The target is a pyridoxamine 5'-phosphate oxidase N-terminal domain-containing protein from Actinomycetes.

Target sequence: MSDSESLPVAVRDRLAQEKNVWLCTVRPDGSAHVTPVWFVFLRGSWWIGTDASSVKVRNIEKFSRVSLALEDGRLPVVAEGEAVLHRGLFPEEITDAFAAKYGWDVSAPYTPDGDRVLLEVPVRRWLLAGTAQ

Starting antibody Fv, numbered sequentially along each chain: VH: DVQLQESGPSLVKPSQTLSLTCSVTGDSIYFRARSWIRKFPGNRLEYMGYVYDVEYPYYNPSLKSRISITRDTSKNQYYLDLNSVTTEDTATYYCANRRLDYWGQGTLVTVSA VL: DIVLTQSPATLSVTPGNSVSLSCRASQSIGYRNHWYQQKSHESPRLLIKYMQRDESGIPSRFRGRGRGTRFRLSINSVETEDFGMYFCQQKIHPPLTFGGGTKLEIK

Folding the sequences together gives this model.
């Protein structure tokens, strides 16, 4: 079941339209790793395609809790959840959403030896209150 | 199993609008991009475009002034309209998913006076 | 538009022999080349997605190779059901384009 039905329209619109989200993962030594990524939000989850050898994938393999934040801190949209790594063929629904939003095949490896993984973050907790001060 | 079935007239006169329907069974077209492709006599294939959402059609620039691809999610169908056809639009028309890994059977449309 | 040039236009082969079909792109498409098969009275069928070879149900005798502007589809030990048209395709630069096809026929 998707929590998106309970989200304010303004938040749903930002999730559909905004290009970047900051993804925070935890390194094995406990330090934070924060990178901007492209995403689609569907059925209560954030979906992100990334290289299987990336730092964020290695971090998630050790510790799956992540945070995501959209760029505008005056209207915060922050989500917390546990990332799920999907290896193998990307679902058609996800690749179609990325094609529509970015004009890009999220499943295509950047290098000949590269492998793509699909990161799903089902939202456990929304943090929508608090303007940056 | 997903199945795609094209339907519409097999004969269209020049200057008219070619209108085809793709009926989809075994999958919802919600959250899906669906494509139209045509194959001319002589085996040349042309990707025509897709639709994902009311606001996200993509059209091949060679067709952009004549093509419209739309959908009706309640009927699980999507549609091709090609305006102002000529005999050069005679082709077999296929619907497919955006990734082009499953296709309908195709329907031959002849444009002839 | 990226033009894909396939050669030869027709390839005659005795079943049991191996063949290689060529596809050349007018500009680099990396390794994102795809191959489709179309038999008489059938719809095109995806055979090869270069970086995700061997789609479910595709015989292992089909192999895609290449990068940049030069690509090949190899068919080891051609079987009688393999005769038909073969099209290469690119999806990296809109619009999507196909090659003109190679007809594989019995010798």
């Amino acid at each position: 079941m998707s929590d998106s039905e309970s989200l304010p329209v303004a938040v749903r619109d930002r999730l559909a339209q905004e290009k970047n989200v900051w993804l925070c993962t935890v390194r094995p030594d406990g330090s934070a790793h924060v990178t901007p990524v492209w995403f689609v939000f569907l059925r209560g989850s954030w979906w992100i395609g990334t290289d299987a050898s990336s730092v964020k994938v290695r971090n998630i393999e050790k510790f799956s809790r992540v945070s995501l934040a959209l760029e505008d801190g005056r209207l915060p949209v922050v989500a917390e959840g546990e990332a799920v790594l999907h290896r193998g063929l990307f679902p058609e629904e996800i690749t179609d959403a990325f094609a529509a939003k970015y004009g890009w095949d999220v499943s295509a490896p950047y290098t000949p030896d590269g492998d793509r993984v699909l990161l799903e973050v089902p939202v456990r907790r929304w943090l929508l209150a608090g303007t940056a001060q | 199993d997903v199945q795609l079935q094209e339907s519409g007239p097999s004969l269209v006169k020049p200057s008219q609008t070619l209108s085809l329907t793709c009926s989809v069974t075994g999958d919802s077209i919600y959250f899906r991009a669906r494509s139209w492709i045509r194959k001319f006599p002589g085996n040349r294939l042309e990707y025509m475009g897709y639709v994902y959402d009311v606001e996200y059609p993509y059209y091949n620039p060679s067709l952009k002034s004549r093509i419209s691809i739309t959908r009706d999610t309640s009927k699980n169908q999507y549609y091709l309209d090609l305006n102002s056809v000529t005999t050069e639009d005679t082709a077999t028309y296929y619907c497919a998913n955006r990734r082009l890994d499953y296709w309908g059977q195709g329907t031959l449309v002849t444009v002839s006076a | 538009d990226i033009v894909l040039t396939q050669s030869p236009a027709t390839l005659s082969v005795t079943p049991g022999n191996s063949v290689s079909l060529s596809c050349r792109a007018s500009q680099s498409i990396g390794y994102r080349n795809h191959w489709y098969q179309q038999k008489s009275h059938e719809s095109p069928r995806l055979l090869i997605k270069y970086m995700q070879r061997d789609e479910s149900g595709i015989p292992s005798r089909f192999r895609g190779r290449g990068r940049g502007t030069r690509f090949r589809l190899s068919i080891n030990s051609v079987e009688t059901e393999d005769f038909g048209m073969y099209f290469c395709q690119q999806k990296i630069h809109p619009p999507l384009t196909f090659g003109g096809g190679t007809k594989l026929e019995i010798k």

All structures and binding effects described here are computed predictions, not measurements.

The first step changes heavy-chain tyrosine 50 to arginine, heavy-chain tyrosine 52 to phenylalanine and light-chain tyrosine 31 to alanine; in silico, it looks like a large downgrade. No reliable pose emerges. Beforehand, light-chain Tyr31 lies along target residues Pro109 to Pro112, heavy-chain Tyr52 rests on the target helix at Asp96, Ala97 and Ala100, and heavy-chain Tyr50 grazes that helix. The effects cannot be separated, and the starting design remains the current lead.

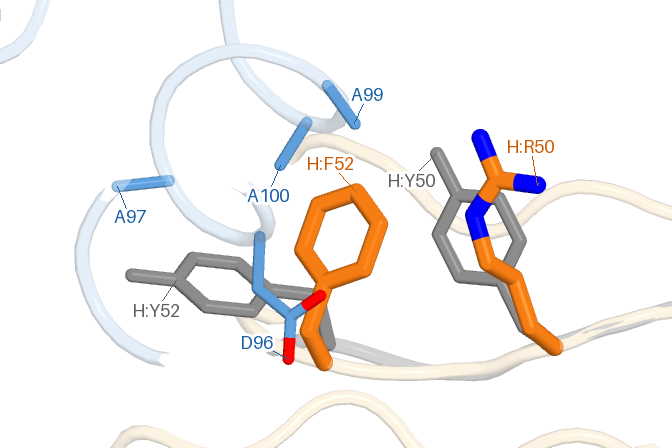
Heavy-chain tyrosine 52 to phenylalanine and tyrosine 50 to arginine on the earlier pose, with old side chains gray, new ones orange and target Asp96, Ala97, Ala99 and Ala100 blue. Each close-up shows one of several predicted models, with close polar atoms joined by dashes; a bond that most other predictions lack is treated as absent in the text.

Heavy-chain arginine 98 to glycine is predicted to be strongly unfavorable for binding. The arginine forms a salt bridge with target Asp96 and hydrogen-bonds to target Thr95; glycine leaves no dependable pose. This version of the interface seems to rely on those polar links.

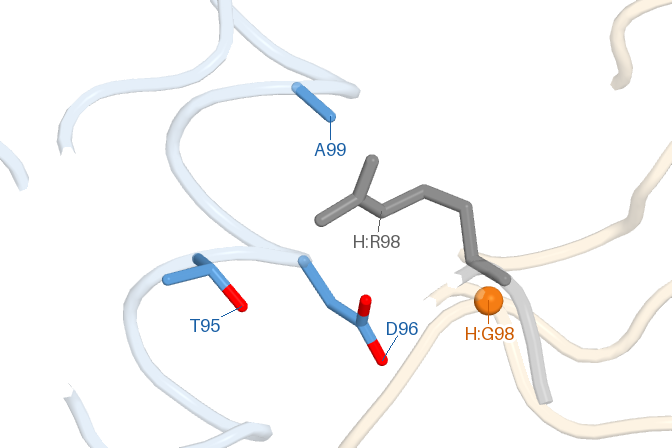
Heavy-chain arginine 98 to glycine on the earlier pose, with target Thr95, Asp96 and Ala99.

The computed verdict on light-chain arginine 32 to tyrosine is improved binding. Arginine only brushes target Ala108, Pro109 and Tyr110, whereas tyrosine settles against the alanine. An uncharged side chain probably suits this largely nonpolar patch better, and the mutation is kept.

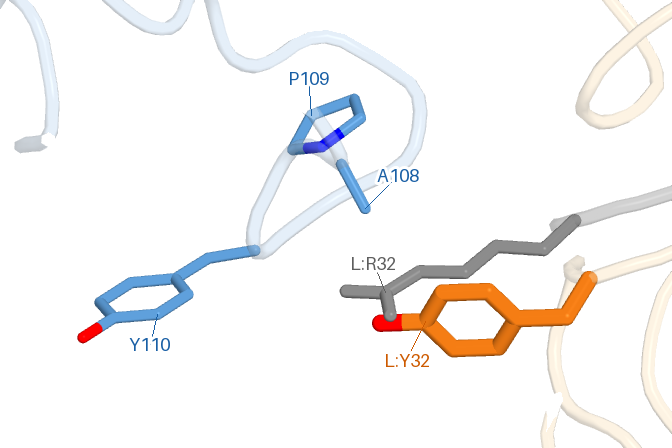
Light-chain arginine 32 to tyrosine, with target Ala108, Pro109 and Tyr110.

Checked in silico, heavy-chain aspartate 27 to leucine, heavy-chain tyrosine 50 to arginine and light-chain tyrosine 50 to phenylalanine together look like a severe downgrade. The leucine removes a like charge near target Glu92, yet no trustworthy pose results. In the current lead, heavy-chain Tyr50 hydrogen-bonds to the backbone of target Ala99, and light-chain Tyr50 to target Asp105. Heavy-chain Arg50 is suspect after two such setbacks, but is not tested alone.

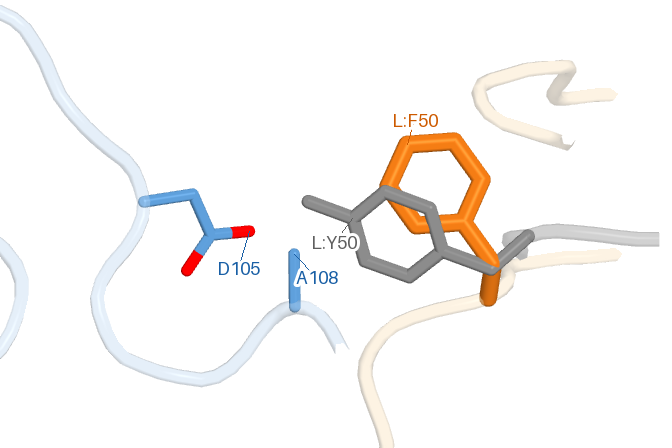
Light-chain tyrosine 50 to phenylalanine on the earlier pose, with target Asp105 and Ala108.

Heavy-chain alanine 33 to isoleucine is favorable for predicted binding. The backbone hydrogen bond to target Asp96 persists, and the larger side chain reaches target Ala99 and Ala100. Covering these alanines may outweigh the loss of salt bridges from heavy-chain Arg32 and Arg34 to target Glu92. The isoleucine is carried forward.

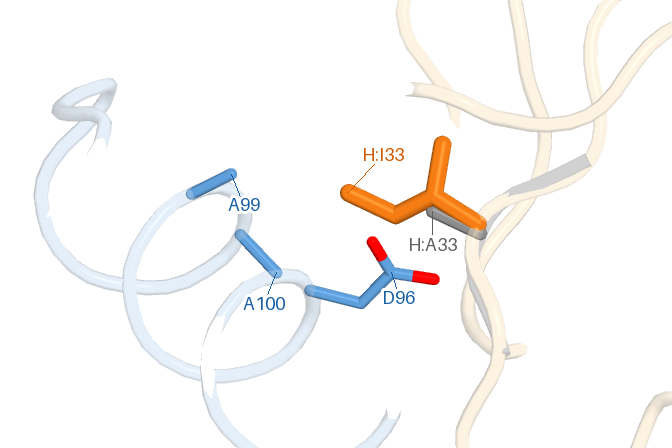
Heavy-chain alanine 33 to isoleucine, with target Asp96, Ala99 and Ala100.

For heavy-chain phenylalanine 31 to tyrosine, heavy-chain arginine 32 to lysine and light-chain aspartate 54 to leucine, the modelled verdict is improved binding. The heavy-chain pair still covers target Leu42, Glu92 and Glu93, while the new leucine makes no lasting contact. Elsewhere, heavy-chain Arg34 regains its salt bridge, and light-chain Gln52 and Arg53 engage target Asp113 and Pro109, so the benefit may be indirect. All three mutations join the current lead.

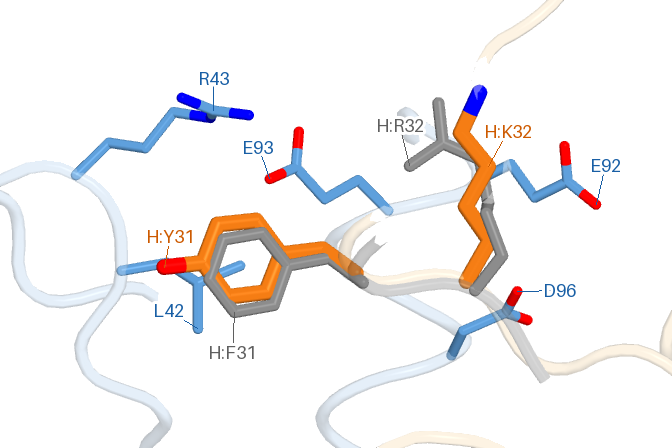
Heavy-chain phenylalanine 31 to tyrosine and arginine 32 to lysine, with target Leu42, Arg43, Glu92, Glu93 and Asp96.

In silico, heavy-chain tyrosine 30 to threonine looks like a wash. Neither residue holds a steady contact with the target, and the tyrosine stays.

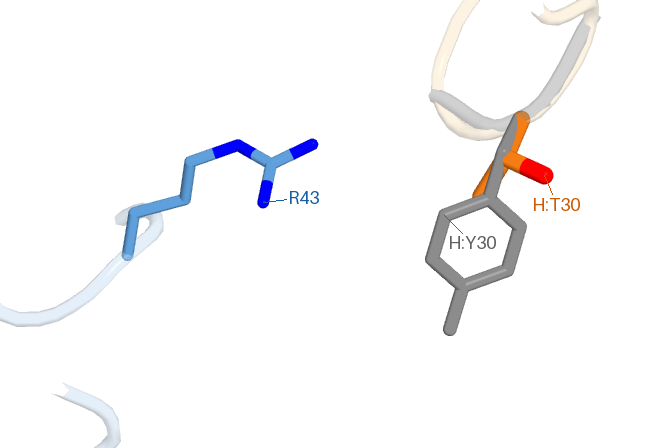
Heavy-chain tyrosine 30 to threonine, with target Arg43.

Light-chain glutamine 52 to serine is predicted to be neutral for binding. The shorter serine gives up hydrogen bonds to target Asp113 and the backbone of target Pro112. These may add little because water can satisfy the same groups. The glutamine is retained.

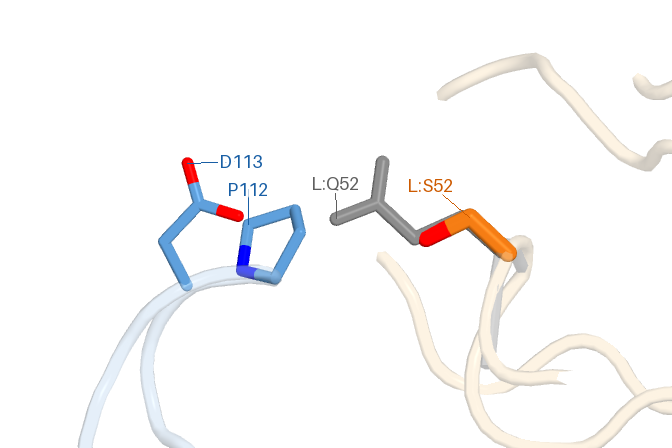
Light-chain glutamine 52 to serine, with target Pro112 and Asp113.

The computed verdict on heavy-chain arginine 34 to tryptophan is reduced binding. The salt bridge to target Glu92 disappears, and tryptophan finds no stable contact. Since the step to heavy-chain Ile33 tolerates losing that bridge, aromatic bulk may matter alongside charge.

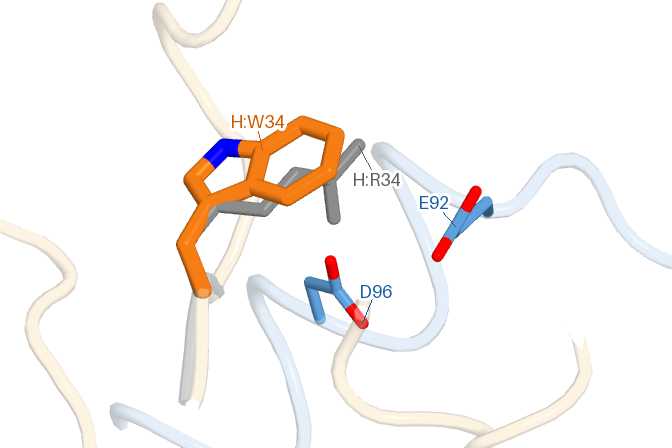
Heavy-chain arginine 34 to tryptophan, with target Glu92 and Asp96.

Checked in silico, heavy-chain isoleucine 33 to histidine looks like a major downgrade. Isoleucine fits against target Asp96, Ala99 and Ala100, but the histidine variant cannot be placed with confidence. A polar ring plausibly fits poorly where aliphatic alanine and isoleucine are accepted.

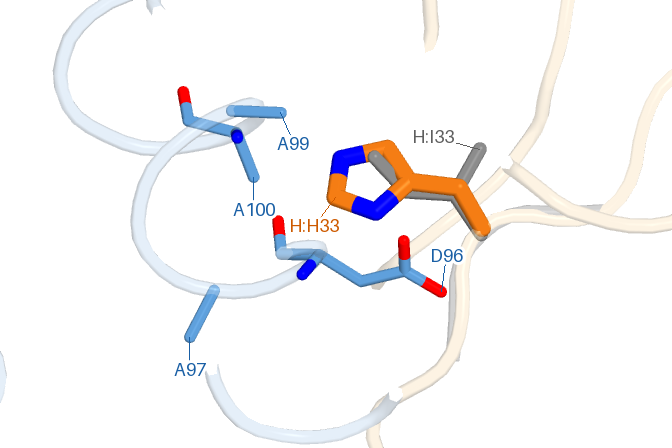
Heavy-chain isoleucine 33 to histidine on the earlier pose, with target Asp96, Ala97, Ala99 and Ala100.

Changing heavy-chain tyrosine 31 to tryptophan, lysine 32 to methionine and arginine 34 to tyrosine is strongly unfavorable for modelled binding. The first two preserve packing against target Leu42, Glu92 and Glu93, but the third forfeits the salt bridge. Removing two positive charges beside these glutamates is a likely cause.

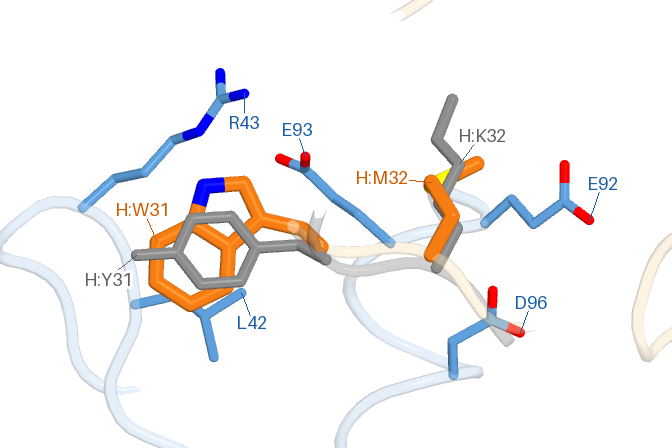
Heavy-chain tyrosine 31 to tryptophan and lysine 32 to methionine, with target Leu42, Arg43, Glu92, Glu93 and Asp96.

The predicted verdict on heavy-chain arginine 34 to tryptophan, tyrosine 56 to glycine and arginine 98 to asparagine is reduced binding. Salt bridges to target Glu92 and Asp96 vanish, as does the tyrosine's contact with target Ala100. The asparagine hydrogen-bonds to target Asp96, which may cushion the loss. The current lead stands.

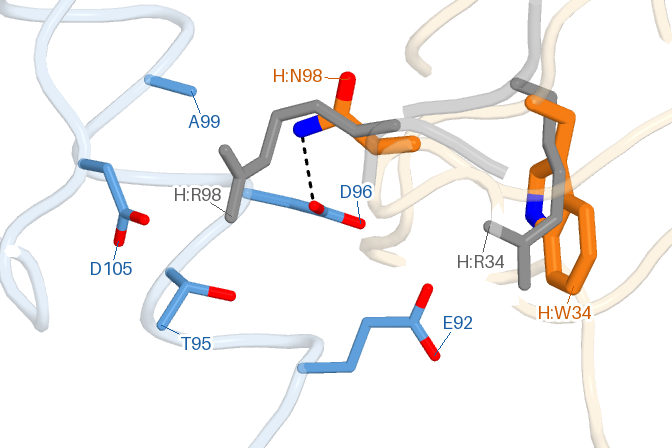
Heavy-chain arginine 98 to asparagine and arginine 34 to tryptophan, with target Glu92, Thr95, Asp96, Ala99 and Asp105.

The next step combines heavy-chain tyrosine 31 to leucine, heavy-chain tyrosine 56 to serine and light-chain tyrosine 50 to glycine; computationally, it looks like a wash. These positions lose their hold on target Leu42, Ala100, Asp105, Ala108 and Pro109. New packing by light-chain Met51 against target Pro109 and Thr111 may compensate. None of the mutations is kept.

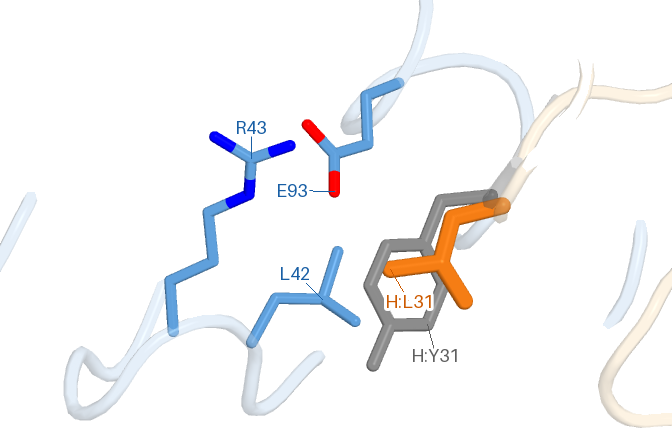
Heavy-chain tyrosine 31 to leucine, with target Leu42, Arg43 and Glu93.

Together, heavy-chain glutamate 55 to valine, heavy-chain tyrosine 56 to asparagine and light-chain tyrosine 31 to leucine are predicted to favor binding. Valine takes over contact with target Ala100 from heavy-chain position 56 and removes a negative charge near an acidic surface. Leucine lacks the tyrosine's hydrogen bonds to the target backbone but still lies against target Pro109, Thr111 and Pro112. Heavy-chain Arg99 also regains hydrogen bonds to target Phe90 and Thr95. No single mutation can be credited, and all three enter the current lead.

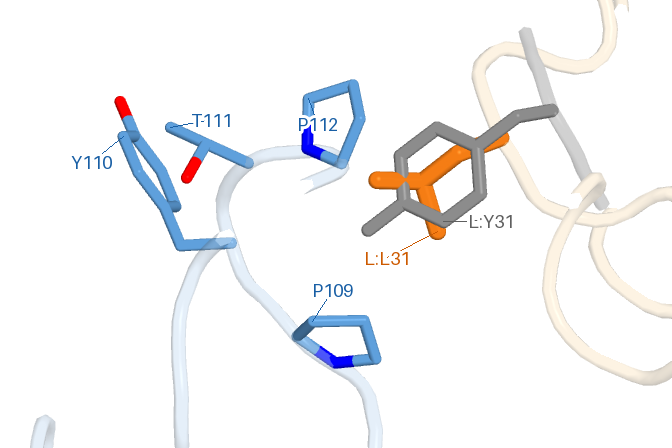
Light-chain tyrosine 31 to leucine, with target Pro109, Tyr110, Thr111 and Pro112.

The computed verdict on light-chain tyrosine 32 to isoleucine is essentially unchanged binding. Isoleucine only skims target Ala108, suggesting that the earlier gain here owes more to removing arginine than to adding a ring. The tyrosine stays.

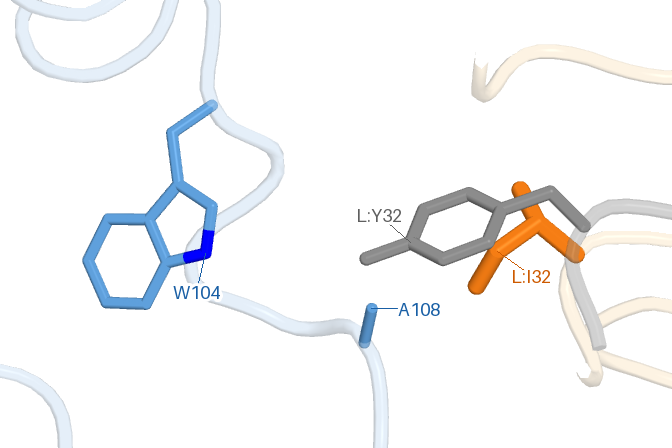
Light-chain tyrosine 32 to isoleucine, with target Trp104 and Ala108.

Checked in silico, heavy-chain tyrosine 30 to threonine, heavy-chain arginine 98 to glycine and light-chain leucine 96 to phenylalanine look like an even trade. Of these positions, only the arginine steadily contacts the target, and its salt bridges to target Asp96 and Asp105 are lost. Heavy-chain Lys32 replaces Arg34 as the partner of target Glu92. The accumulated mutations may now support a pose that formerly needed heavy-chain Arg98. The current lead is unchanged.

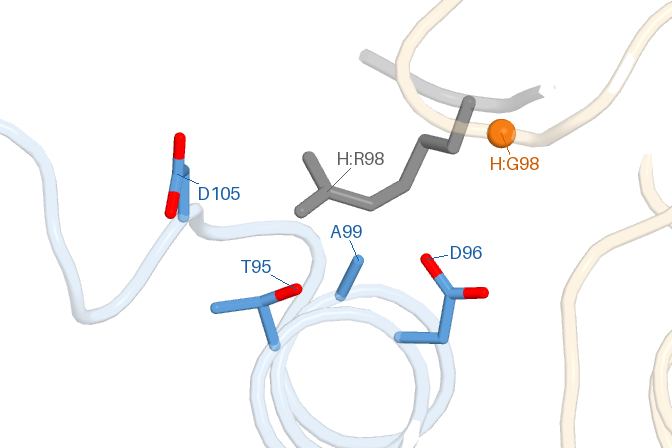
Heavy-chain arginine 98 to glycine, with target Thr95, Asp96, Ala99 and Asp105.

Heavy-chain arginine 98 to glycine, combined with light-chain tyrosine 32 to leucine and glutamine 52 to serine, is about neutral for predicted binding. Contacts fade along the target helix and at target Ala108, Pro112 and Asp113. Heavy-chain Lys32 again pairs with target Glu92, and light-chain Tyr50 hydrogen-bonds to target Ser107, but these gains do not fully explain the tolerance. The mutations are not adopted.

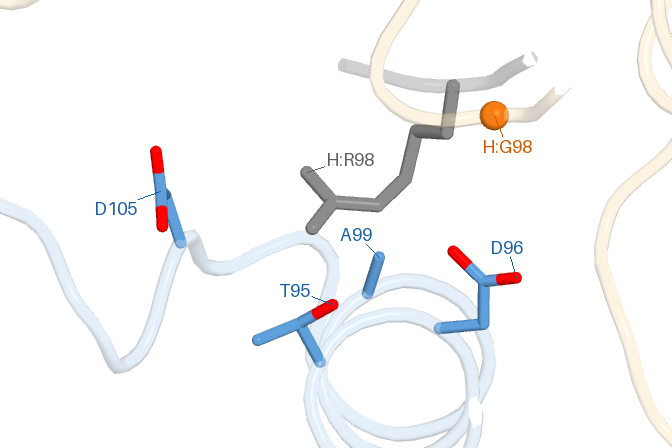
Heavy-chain arginine 98 to glycine, beside target Thr95, Asp96, Ala99 and Asp105.

The best design overall carries heavy-chain Tyr31, Lys32, Ile33, Val55 and Asn56 with light-chain Leu31, Tyr32 and Leu54. It is predicted to bind far better than the start, with a confidently modelled interface.

Final sequence: VH: DVQLQESGPSLVKPSQTLSLTCSVTGDSIYYKIRSWIRKFPGNRLEYMGYVYDVVNPYYNPSLKSRISITRDTSKNQYYLDLNSVTTEDTATYYCANRRLDYWGQGTLVTVSA VL: DIVLTQSPATLSVTPGNSVSLSCRASQSIGLYNHWYQQKSHESPRLLIKYMQRLESGIPSRFRGRGRGTRFRLSINSVETEDFGMYFCQQKIHPPLTFGGGTKLEIK

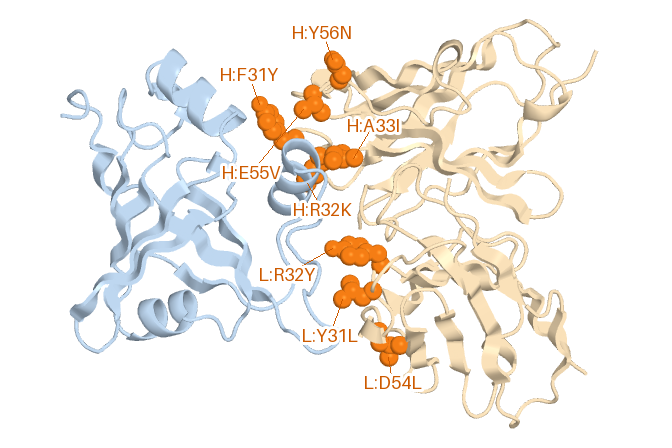
The final complex, with the target pale blue, the binder pale orange and side chains that differ from the start as orange spheres.

The predictions favor a binder that meets the target's acidic helix with positive charge and its alanines with aliphatic side chains. On the heavy chain, Lys32, Arg34, Asn97 and Arg99 surround target Glu92, while Arg98 bridges target Asp96 and Asp105. Heavy-chain Ile33, Tyr52 and Val55 cover the helix at target Asp96 and Ala100. The target loop from Ala108 to Pro112 is suited by uncharged packing residues at light-chain positions 31 and 32, which need not be aromatic. Heavy-chain position 30 and light-chain position 52 tolerate smaller polar residues.

The predictions disfavor histidine at heavy-chain position 33, aromatics at heavy-chain position 34 and, less certainly, arginine at heavy-chain position 50. They also favor keeping heavy-chain Arg98, whose replacement by glycine is tolerated only in the improved interface and alongside other mutations.